# Nanobody design against a Haloarcula NUDIX hydrolase

The binder covered a surface of this Haloarcula NUDIX hydrolase made up of an exposed strand, the neighbouring sheet and several loops, where charged and nonpolar side chains mingle. All structures and outcomes here were computed, and none was tested in the laboratory.

Target sequence: MVSDGETREDVQDRLERLEQVYGAVTVNQTTYEVDDERYRRVATGSGREGAEVHVVVRNEADDVLVREGERGWTVPRGQIAGEETPEAAAKRIVRENVGVNCVIEDIDSAIITGYCNSDDPSAETVYQLVIVFAADVDEPPSTETDQVRWDAEPSVAGVESVR

Starting nanobody sequence: QVQLQESGGGLVQAGGSLRLSCAASGRTDGIYLMGWFRQAPGKEREFVATIEWKGGSKYYTDSVKGRFTISRDNAKNTVYLQMNSLKPDDTAVYYCAATDLDTPLVNFPSLYHYWGQGTQVTVSS

Predicted structure:
């Protein structure tokens, strides 16, 4: 029996508390079909640490700052620690992940992510709240490192996009 | 470096089915996610579904969960979107998209590096 997984109601409660502090937040809902091993990892971990935070850090060219992770390049991400605010967590995560200071622009959105066990359809869906911050660098872009780079915004052929 | 080509769109009655395909060519060894967005006239482009190229995990926006199925054939560098129980609200141009980022932020178009030209899906009532 896994006791740490969050229900949809648990995540909704976290979202309501976030909105009481920060105002209305754009919410996306996504379902993730994963194997049993990944499902169990989420089910045992997601409820203990609170919401996960991801930070999309952009420069003036709208490039996105990414770091090398275990399987490839990723945006800065981590958990909220202790009693820090989500904004304070976002700044700490950027410093820890990529070694820069950032200016938080806003909470861009929240994602209610549902995890379904593709190996056991009878298992209940577990949920995680992901808070996505938009941020700008505090200083002019520095020299990229072996583990940190600017990922250029793609050219989207046939589509007019401002962001 | 990567070219994406969609096929399989068309006109279908509500309740019907279509299967979209997207073939990738070029330097495809860096792709981590490949999937679909859609855009109806006058609306913003929205996420539909994506699949991890190597791990096989699948992501769906909730409005299509249970009706659409994403799958892949790595030998053909192709991703499929099986669309069942189609509704008029599914009418849109469907775009194939791919990214070399390993990110759970699957619904952010700006994080996808490669895009197809789109294929029209029209669902009549």
């Amino acid at each position: 029996m896994v006791s740490d997984g969050e229900t949809r109601e648990d995540v909704q409660d976290r979202l309501e508390r976030l909105e009481q502090v920060y105002g209305a937040v754009t919410v996306n809902q996504t379902t993730y079909e994963v194997d049993d091993e990944r499902y169990r990892r989420v089910a045992t971990g997601s409820g203990r640490e609170g919401a996960e935070v991801h930070v999309v850090v952009r420069n003036e060219a709208d490039d996105v700052l990414v770091r090398e992770g275990e399987r490839g390049w990723t945006v800065p991400r981590g958990q909220i620690a202790g009693e820090e605010t989500p904004e304070a967590a976002a700044k700490r995560i950027v410093r820890e992940n990529v070694g820069v200071n950032c200016v938080i622009e806003d909470i861009d959105s929240a994602i209610i992510t549902g995890y379904c066990n593709s190996d056991d359809p009878s298992a209940e869906t577990v949920y995680q709240l992901v808070i996505v911050f938009a941020a700008d660098v505090d200083e002019p872009p520095s020299t990229e490192t072996d583990q940190v780079r600017w990922d250029a915004e793609p050219s989207v052929a046939g589509v007019e996009s401002v962001r | 470096q990567v070219q994406l080509q969609e096929s399989g769109g068309g006109l279908v009655q509500a309740g019907g089915s279509l299967r979209l395909s997207c073939a990738a060519s070029g330097r495809t060894d860096g792709i981590y996610l490949m999937g679909w967005f859609r855009q109806a006239p006058g609306k913003e482009r929205e996420f539909v579904a994506t699949i991890e190229w190597k791990g096989g995990s699948k992501y769906y926006t909730d409005s299509v969960k249970g009706r659409f199925t994403i799958s892949r054939d790595n030998a053909k560098n192709t991703v499929y979107l099986q669309m069942n129980s189609l509704k008029p609200d599914d009418t849109a141009v469907y775009y194939c998209a791919a990214t070399d980022l390993d990110t759970p932020l699957v619904n952010f178009p700006s994080l996808y590096h490669y895009w197809g030209q789109g294929t029209q899906v029209t669902v009549s009532s």

Residues are numbered sequentially along each chain, without an antibody numbering scheme. Each round mutated the template, meaning the best design so far, and was compared with it. Mutations always refer to the binder.

## CDR2 and the target's exposed strand

Round 1 tried K58H in CDR2, which was predicted to impair binding severely. K58 had formed a backbone-to-backbone hydrogen bond with target E33, but the mutant could not be placed reliably. Histidine can make the same backbone bond, so that contact does not explain the result.

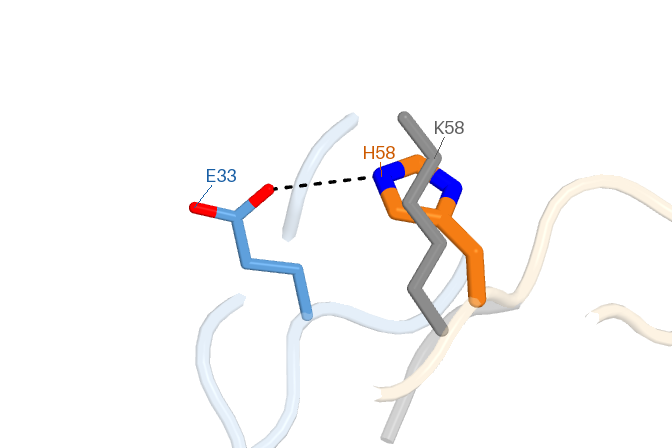
K58H beside target E33, with the old side chain in gray, the new one in orange and target residues in blue. Each close-up shows one of several predicted models, with close polar atoms joined by dashes; the text follows the consensus of the predictions, so the two can differ.

Round 2 combined E52Y in CDR2 with N107R in CDR3, and the modelled interface deteriorated sharply. Binder E52 had formed salt bridges with target R38 and R71, while N107 had only grazed target N28. No dependable binding mode remained. Losing the acidic partner of two arginines was a plausible cause, though neither mutation was tested alone.

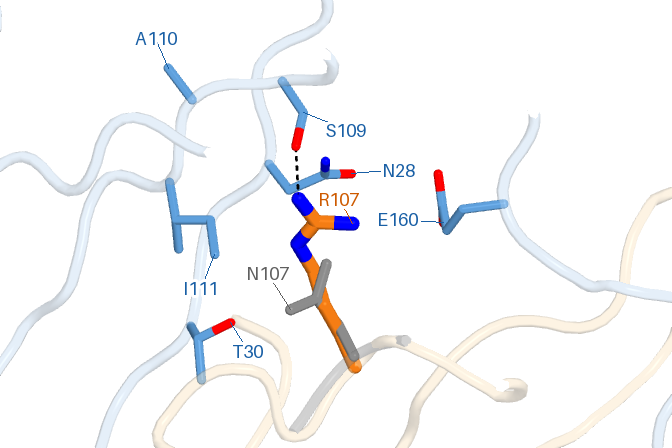
N107R with target N28, T30, I111 and E160.

## CDR3 and the region around target D151

In round 3, N107P with H113Q underperformed badly in silico. The pair altered the light contact with target N28 and replaced the CDR3 histidine that hydrogen-bonded to target D151. The binder's position became uncertain, and the two effects could not be separated.

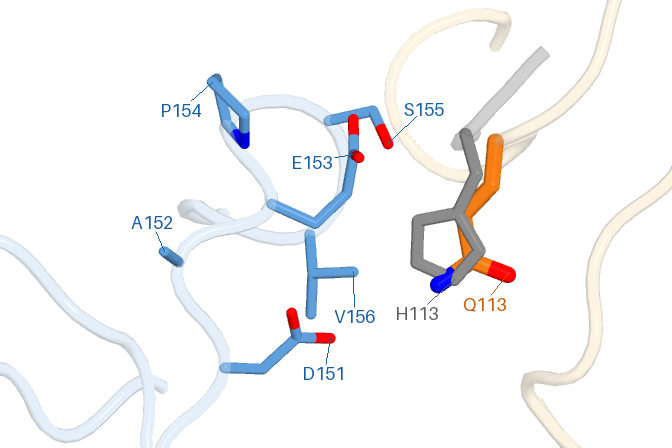
H113Q beside target D151 through V156.

H113Y alone, in round 4, was also predicted to impair binding greatly, leaving no trustworthy complex. Tyrosine is longer than histidine and may have been unable to present its hydroxyl where target D151 could accept a hydrogen bond.

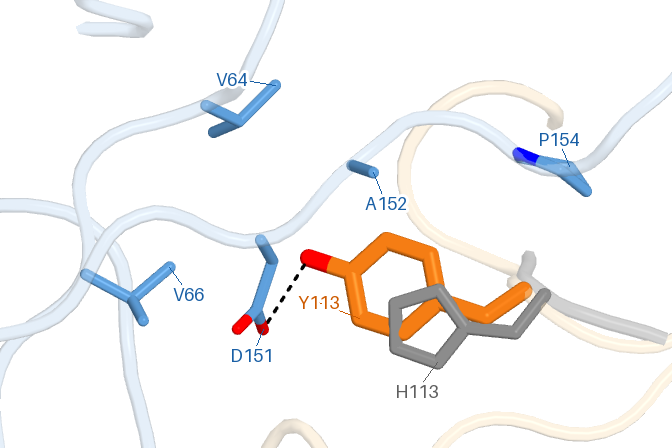
H113Y with target V64, V66, D151 and P154.

Round 5 introduced D100I in CDR3, and the modelled interface improved substantially. Both side chains only brushed target R149, so direct contact explained little. Elsewhere, framework D62 gained contact with target T30 and a hydrogen bond to the backbone of target T31. Removing a negative charge near target D151 and E153 may have helped, as might a change in loop shape. D100I entered the template.

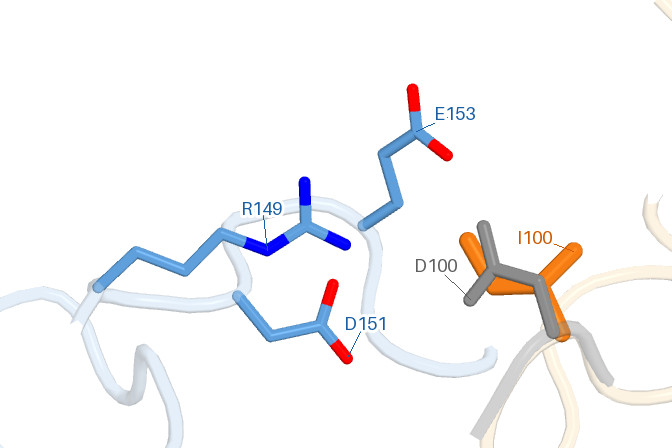
D100I near target R149, D151 and E153.

## CDR3 across the target's loops and sheet

Round 6 paired D102I with H113K and underperformed in silico. D102 had formed a salt bridge with target R71 and backbone hydrogen bonds with target W73 and T74. Isoleucine lay against the same loop but kept only the W73 bond. K113 lost the histidine's hold on target D151 and merely skimmed target E153. The binder shifted, its strand pairing rearranged, and its E52 lost the salt bridge to target R38. Either mutation could have been responsible.

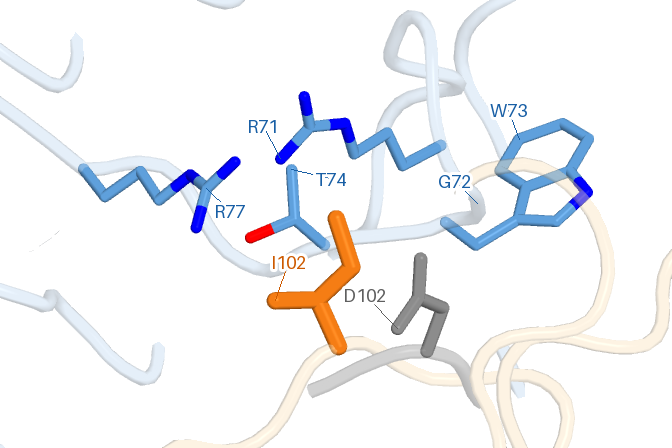
D102I against target R71, G72, W73, T74 and R77.

With S110L in round 7, the modelled interface deteriorated markedly. The serine had hydrogen-bonded to target R58, whereas leucine could only rest against target V56 and R58. The binder moved, breaking the backbone bonds from its Y60 and D62 to target T31 and Q29, and bringing its E52 near the like-charged target D35. The site appeared to suit a small polar residue.

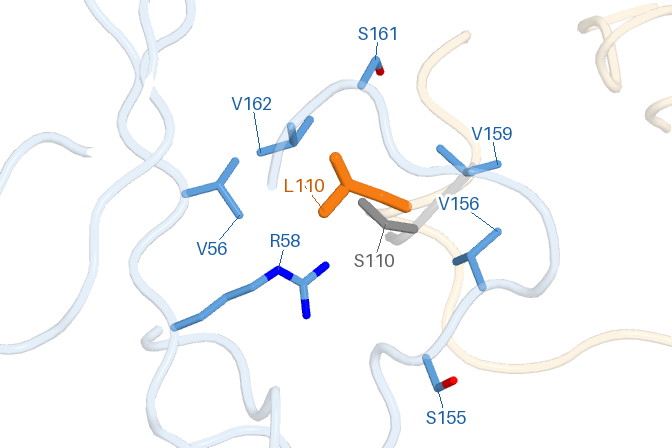
S110L among target V56, R58, V156, V159 and V162.

Round 8 tested H113Q by itself, and it was predicted to impair binding heavily. The histidine had both leaned on and hydrogen-bonded to target D151, and without it the complex could not be modelled with confidence. Glutamine can donate hydrogen bonds too, so the ring's shape and rigidity may have mattered.

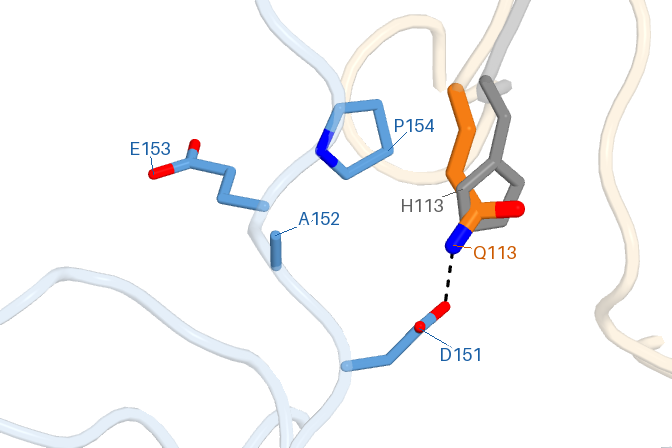
H113Q beside target D151, A152, E153 and P154.

L111F, in round 9, underperformed by a wide margin in silico. Leucine had touched target V64, and phenylalanine additionally reached target V56 and V75. However, binder D62 lost its backbone bond to target Q29 and its contact with target T30. The larger ring may have gained local contact at the expense of the binder's overall seating.

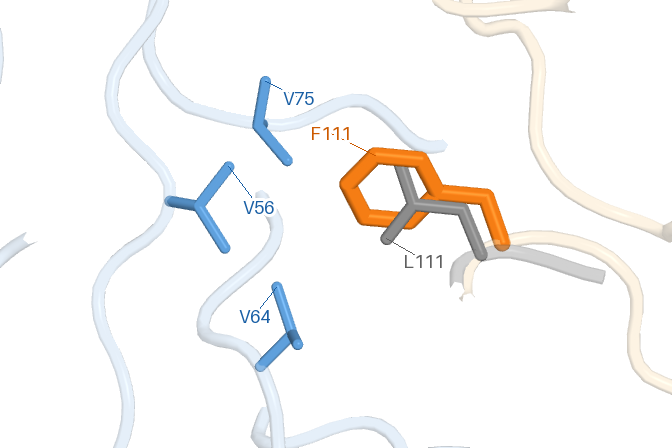
L111F with target V56, V64 and V75.

Round 10 made Y114E in CDR3, and the modelled interface deteriorated greatly. Neither residue touched the target consistently, and the only notable loss was between binder D62 and target T30. The contacts left the size of the effect unexplained, though repulsion from target E153 or loss of support for the loop was possible.

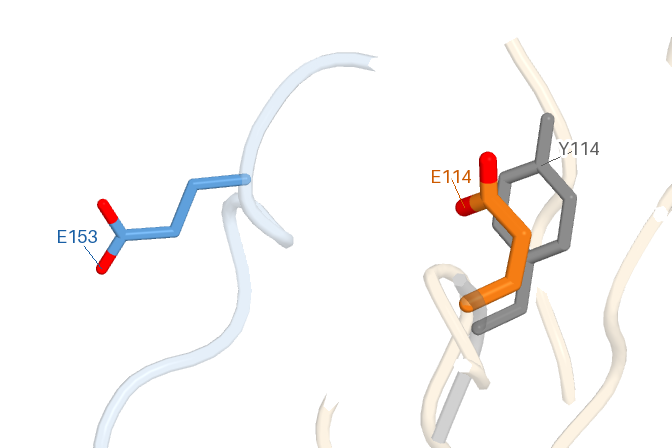
Y114E near target E153.

In round 11, P104K with P109A was predicted to improve binding. P104 had touched target H54 and made a backbone hydrogen bond to target Y32. Lysine kept both, lay along Y32, formed a salt bridge with target E52 and hydrogen-bonded to target Y115 and Q128. Its long chain and charged tip seemed well matched to this aromatic and acidic site. A109 lightly touched target V159, where proline had made no lasting contact, and binder D102 gained a salt bridge to target R77. Neither mutation was isolated, and both joined the template.

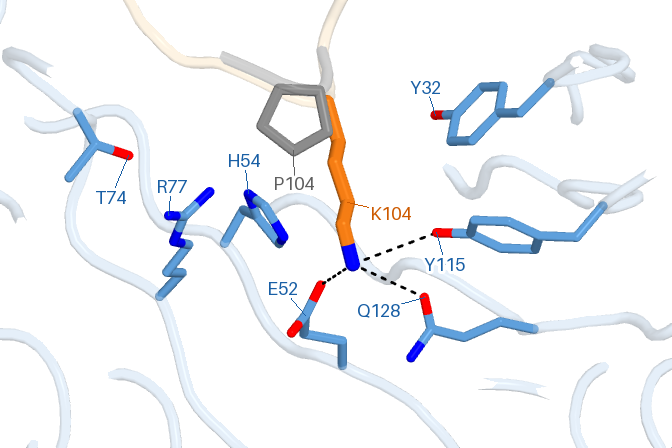
P104K among target Y32, E52, H54, Y115 and Q128.

## CDR2 beside target R38

Round 12 brought E52M and Y59D together, and the design underperformed severely in silico. Binder E52 had paired with target R38, and Y59 had rested on target Y32. The mutations removed a complementary charge and an aromatic surface at once, and no reliable placement emerged to show which mattered more.

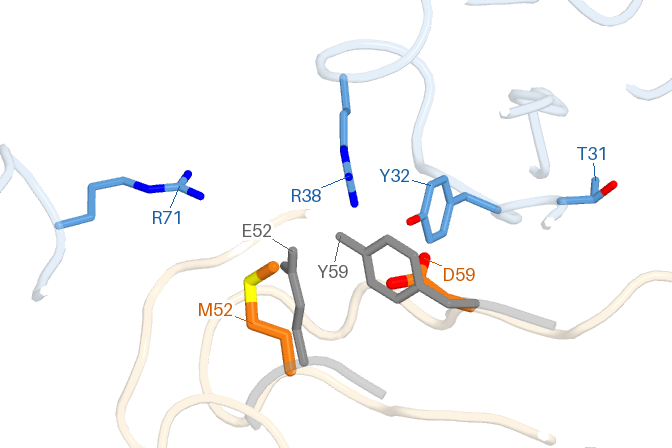
Y59D and E52M with target T31, Y32, R38 and R71.

S57D, in round 13, left predicted binding essentially unchanged. Aspartate kept the serine's contact with target V34, turned its hydrogen bond with target R38 into a salt bridge, and bonded to the backbone of target D35. It also sat near the negative charge of D35, and binder D102 lost its bridge to target R77. Gains and costs may have cancelled, and the template kept serine.

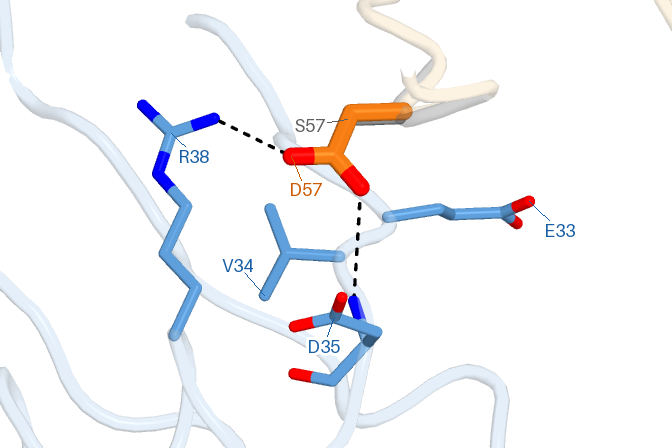
S57D with target E33, V34, D35 and R38.

## CDR3 around target W73 and H54

Round 14 tried L101V, which was predicted to impair binding strongly. Leucine had nestled against target V66 and W73, while the shorter valine only grazed target W73, T74 and D151. The bridge from binder D102 to target R77 also went, but round 13 had tolerated that loss, so poor filling of the hydrophobic patch was the likelier cause.

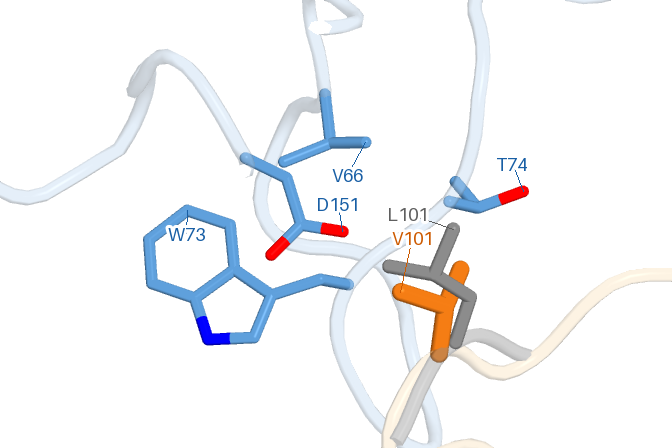
L101V with target V66, W73, T74 and D151.

L101F, in round 15, performed about as well as the template in silico. Phenylalanine preserved the contacts with target V66 and W73 and reached target D151, against which binder H113 no longer rested. The patch seemed to need at least leucine's reach without rewarding extra bulk, and leucine stayed.

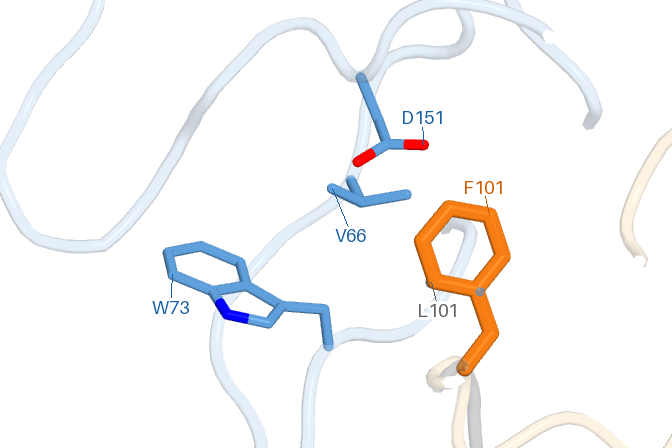
L101F with target V66, W73 and D151.

Round 16 combined K104G with H113Q, and the modelled interface deteriorated. Glycine kept the backbone bond to target Y32 but none of lysine's side-chain contacts, and binder D102 lost its bridge to target R77. Here Q113 did hydrogen-bond to target D151 and touched target P154. Because H113Q had been harmful alone, the decline could not be assigned to K104G.

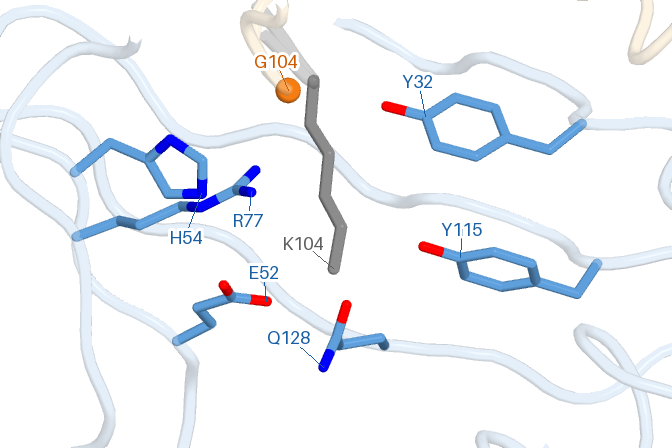
K104G with target Y32, E52, H54, Y115 and Q128.

In round 17, D102Y with H113Q underperformed drastically in silico, with no credible docking. D102 had fitted along target R71 to T74 and paired with target R77, and H113 had held target D151. A bulky neutral ring may have suited the arginine-flanked loop poorly, but H113Q alone could have accounted for the outcome.

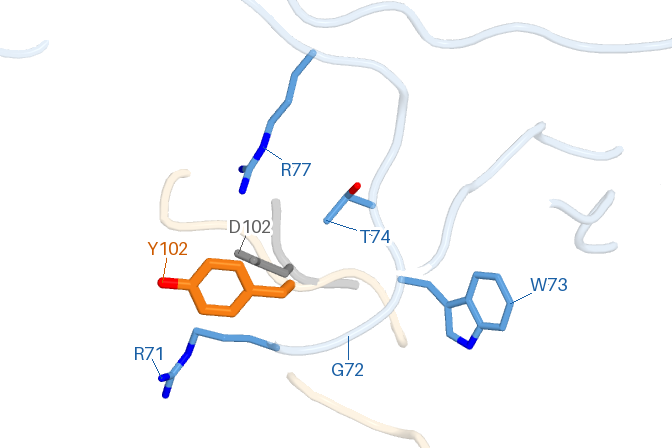
D102Y against target R71, G72, W73, T74 and R77.

## The overall interface

The best design came from round 11 and carried D100I, P104K and P109A. It far outperformed the starting nanobody in silico, and its interface was predicted with confidence.

Final sequence: QVQLQESGGGLVQAGGSLRLSCAASGRTDGIYLMGWFRQAPGKEREFVATIEWKGGSKYYTDSVKGRFTISRDNAKNTVYLQMNSLKPDDTAVYYCAATILDTKLVNFASLYHYWGQGTQVTVSS

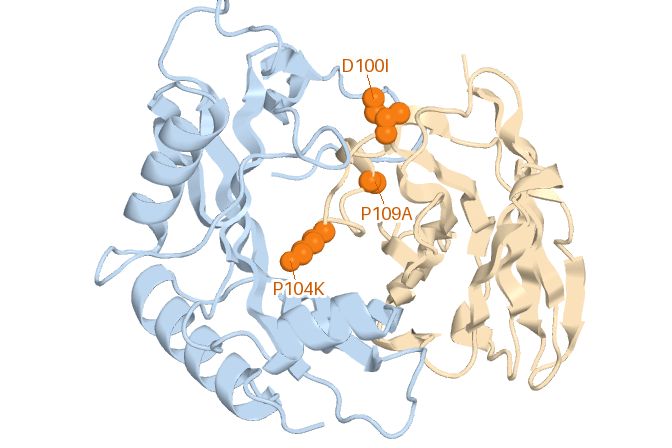
The final complex, with the target in pale blue, the binder in pale orange and the side chains that differ from the start as orange spheres.

The predictions favored a binder whose K58, Y60 and D62 paired their backbones with the target strand from Q29 to E33, while CDR3 covered the adjoining sheet and loops. Within CDR3 they favored a hydrophobic residue of at least leucine's reach at 101 against target V66 and W73, a small polar serine at 110 for target R58, leucine at 111 against target V64, and histidine at 113 for target D151. Isoleucine was preferred to aspartate at binder position 100, despite making little contact.

With less certainty, because these positions changed only in pairs, the predictions favored lysine at binder 104 reaching target E52, Y115 and Q128, alongside alanine at 109. The same caveat applied to an aromatic residue at binder 59 against target Y32, and to acidic residues at binder 52 and 102 facing target R38 and R77.

The changes to avoid, as modelled, were extra bulk at binder 110 or 111, a shorter side chain at 101, an acid at 100 or 114, histidine at 58 and replacement of H113. Added local contact did not pay when the pairing with the target's exposed strand loosened.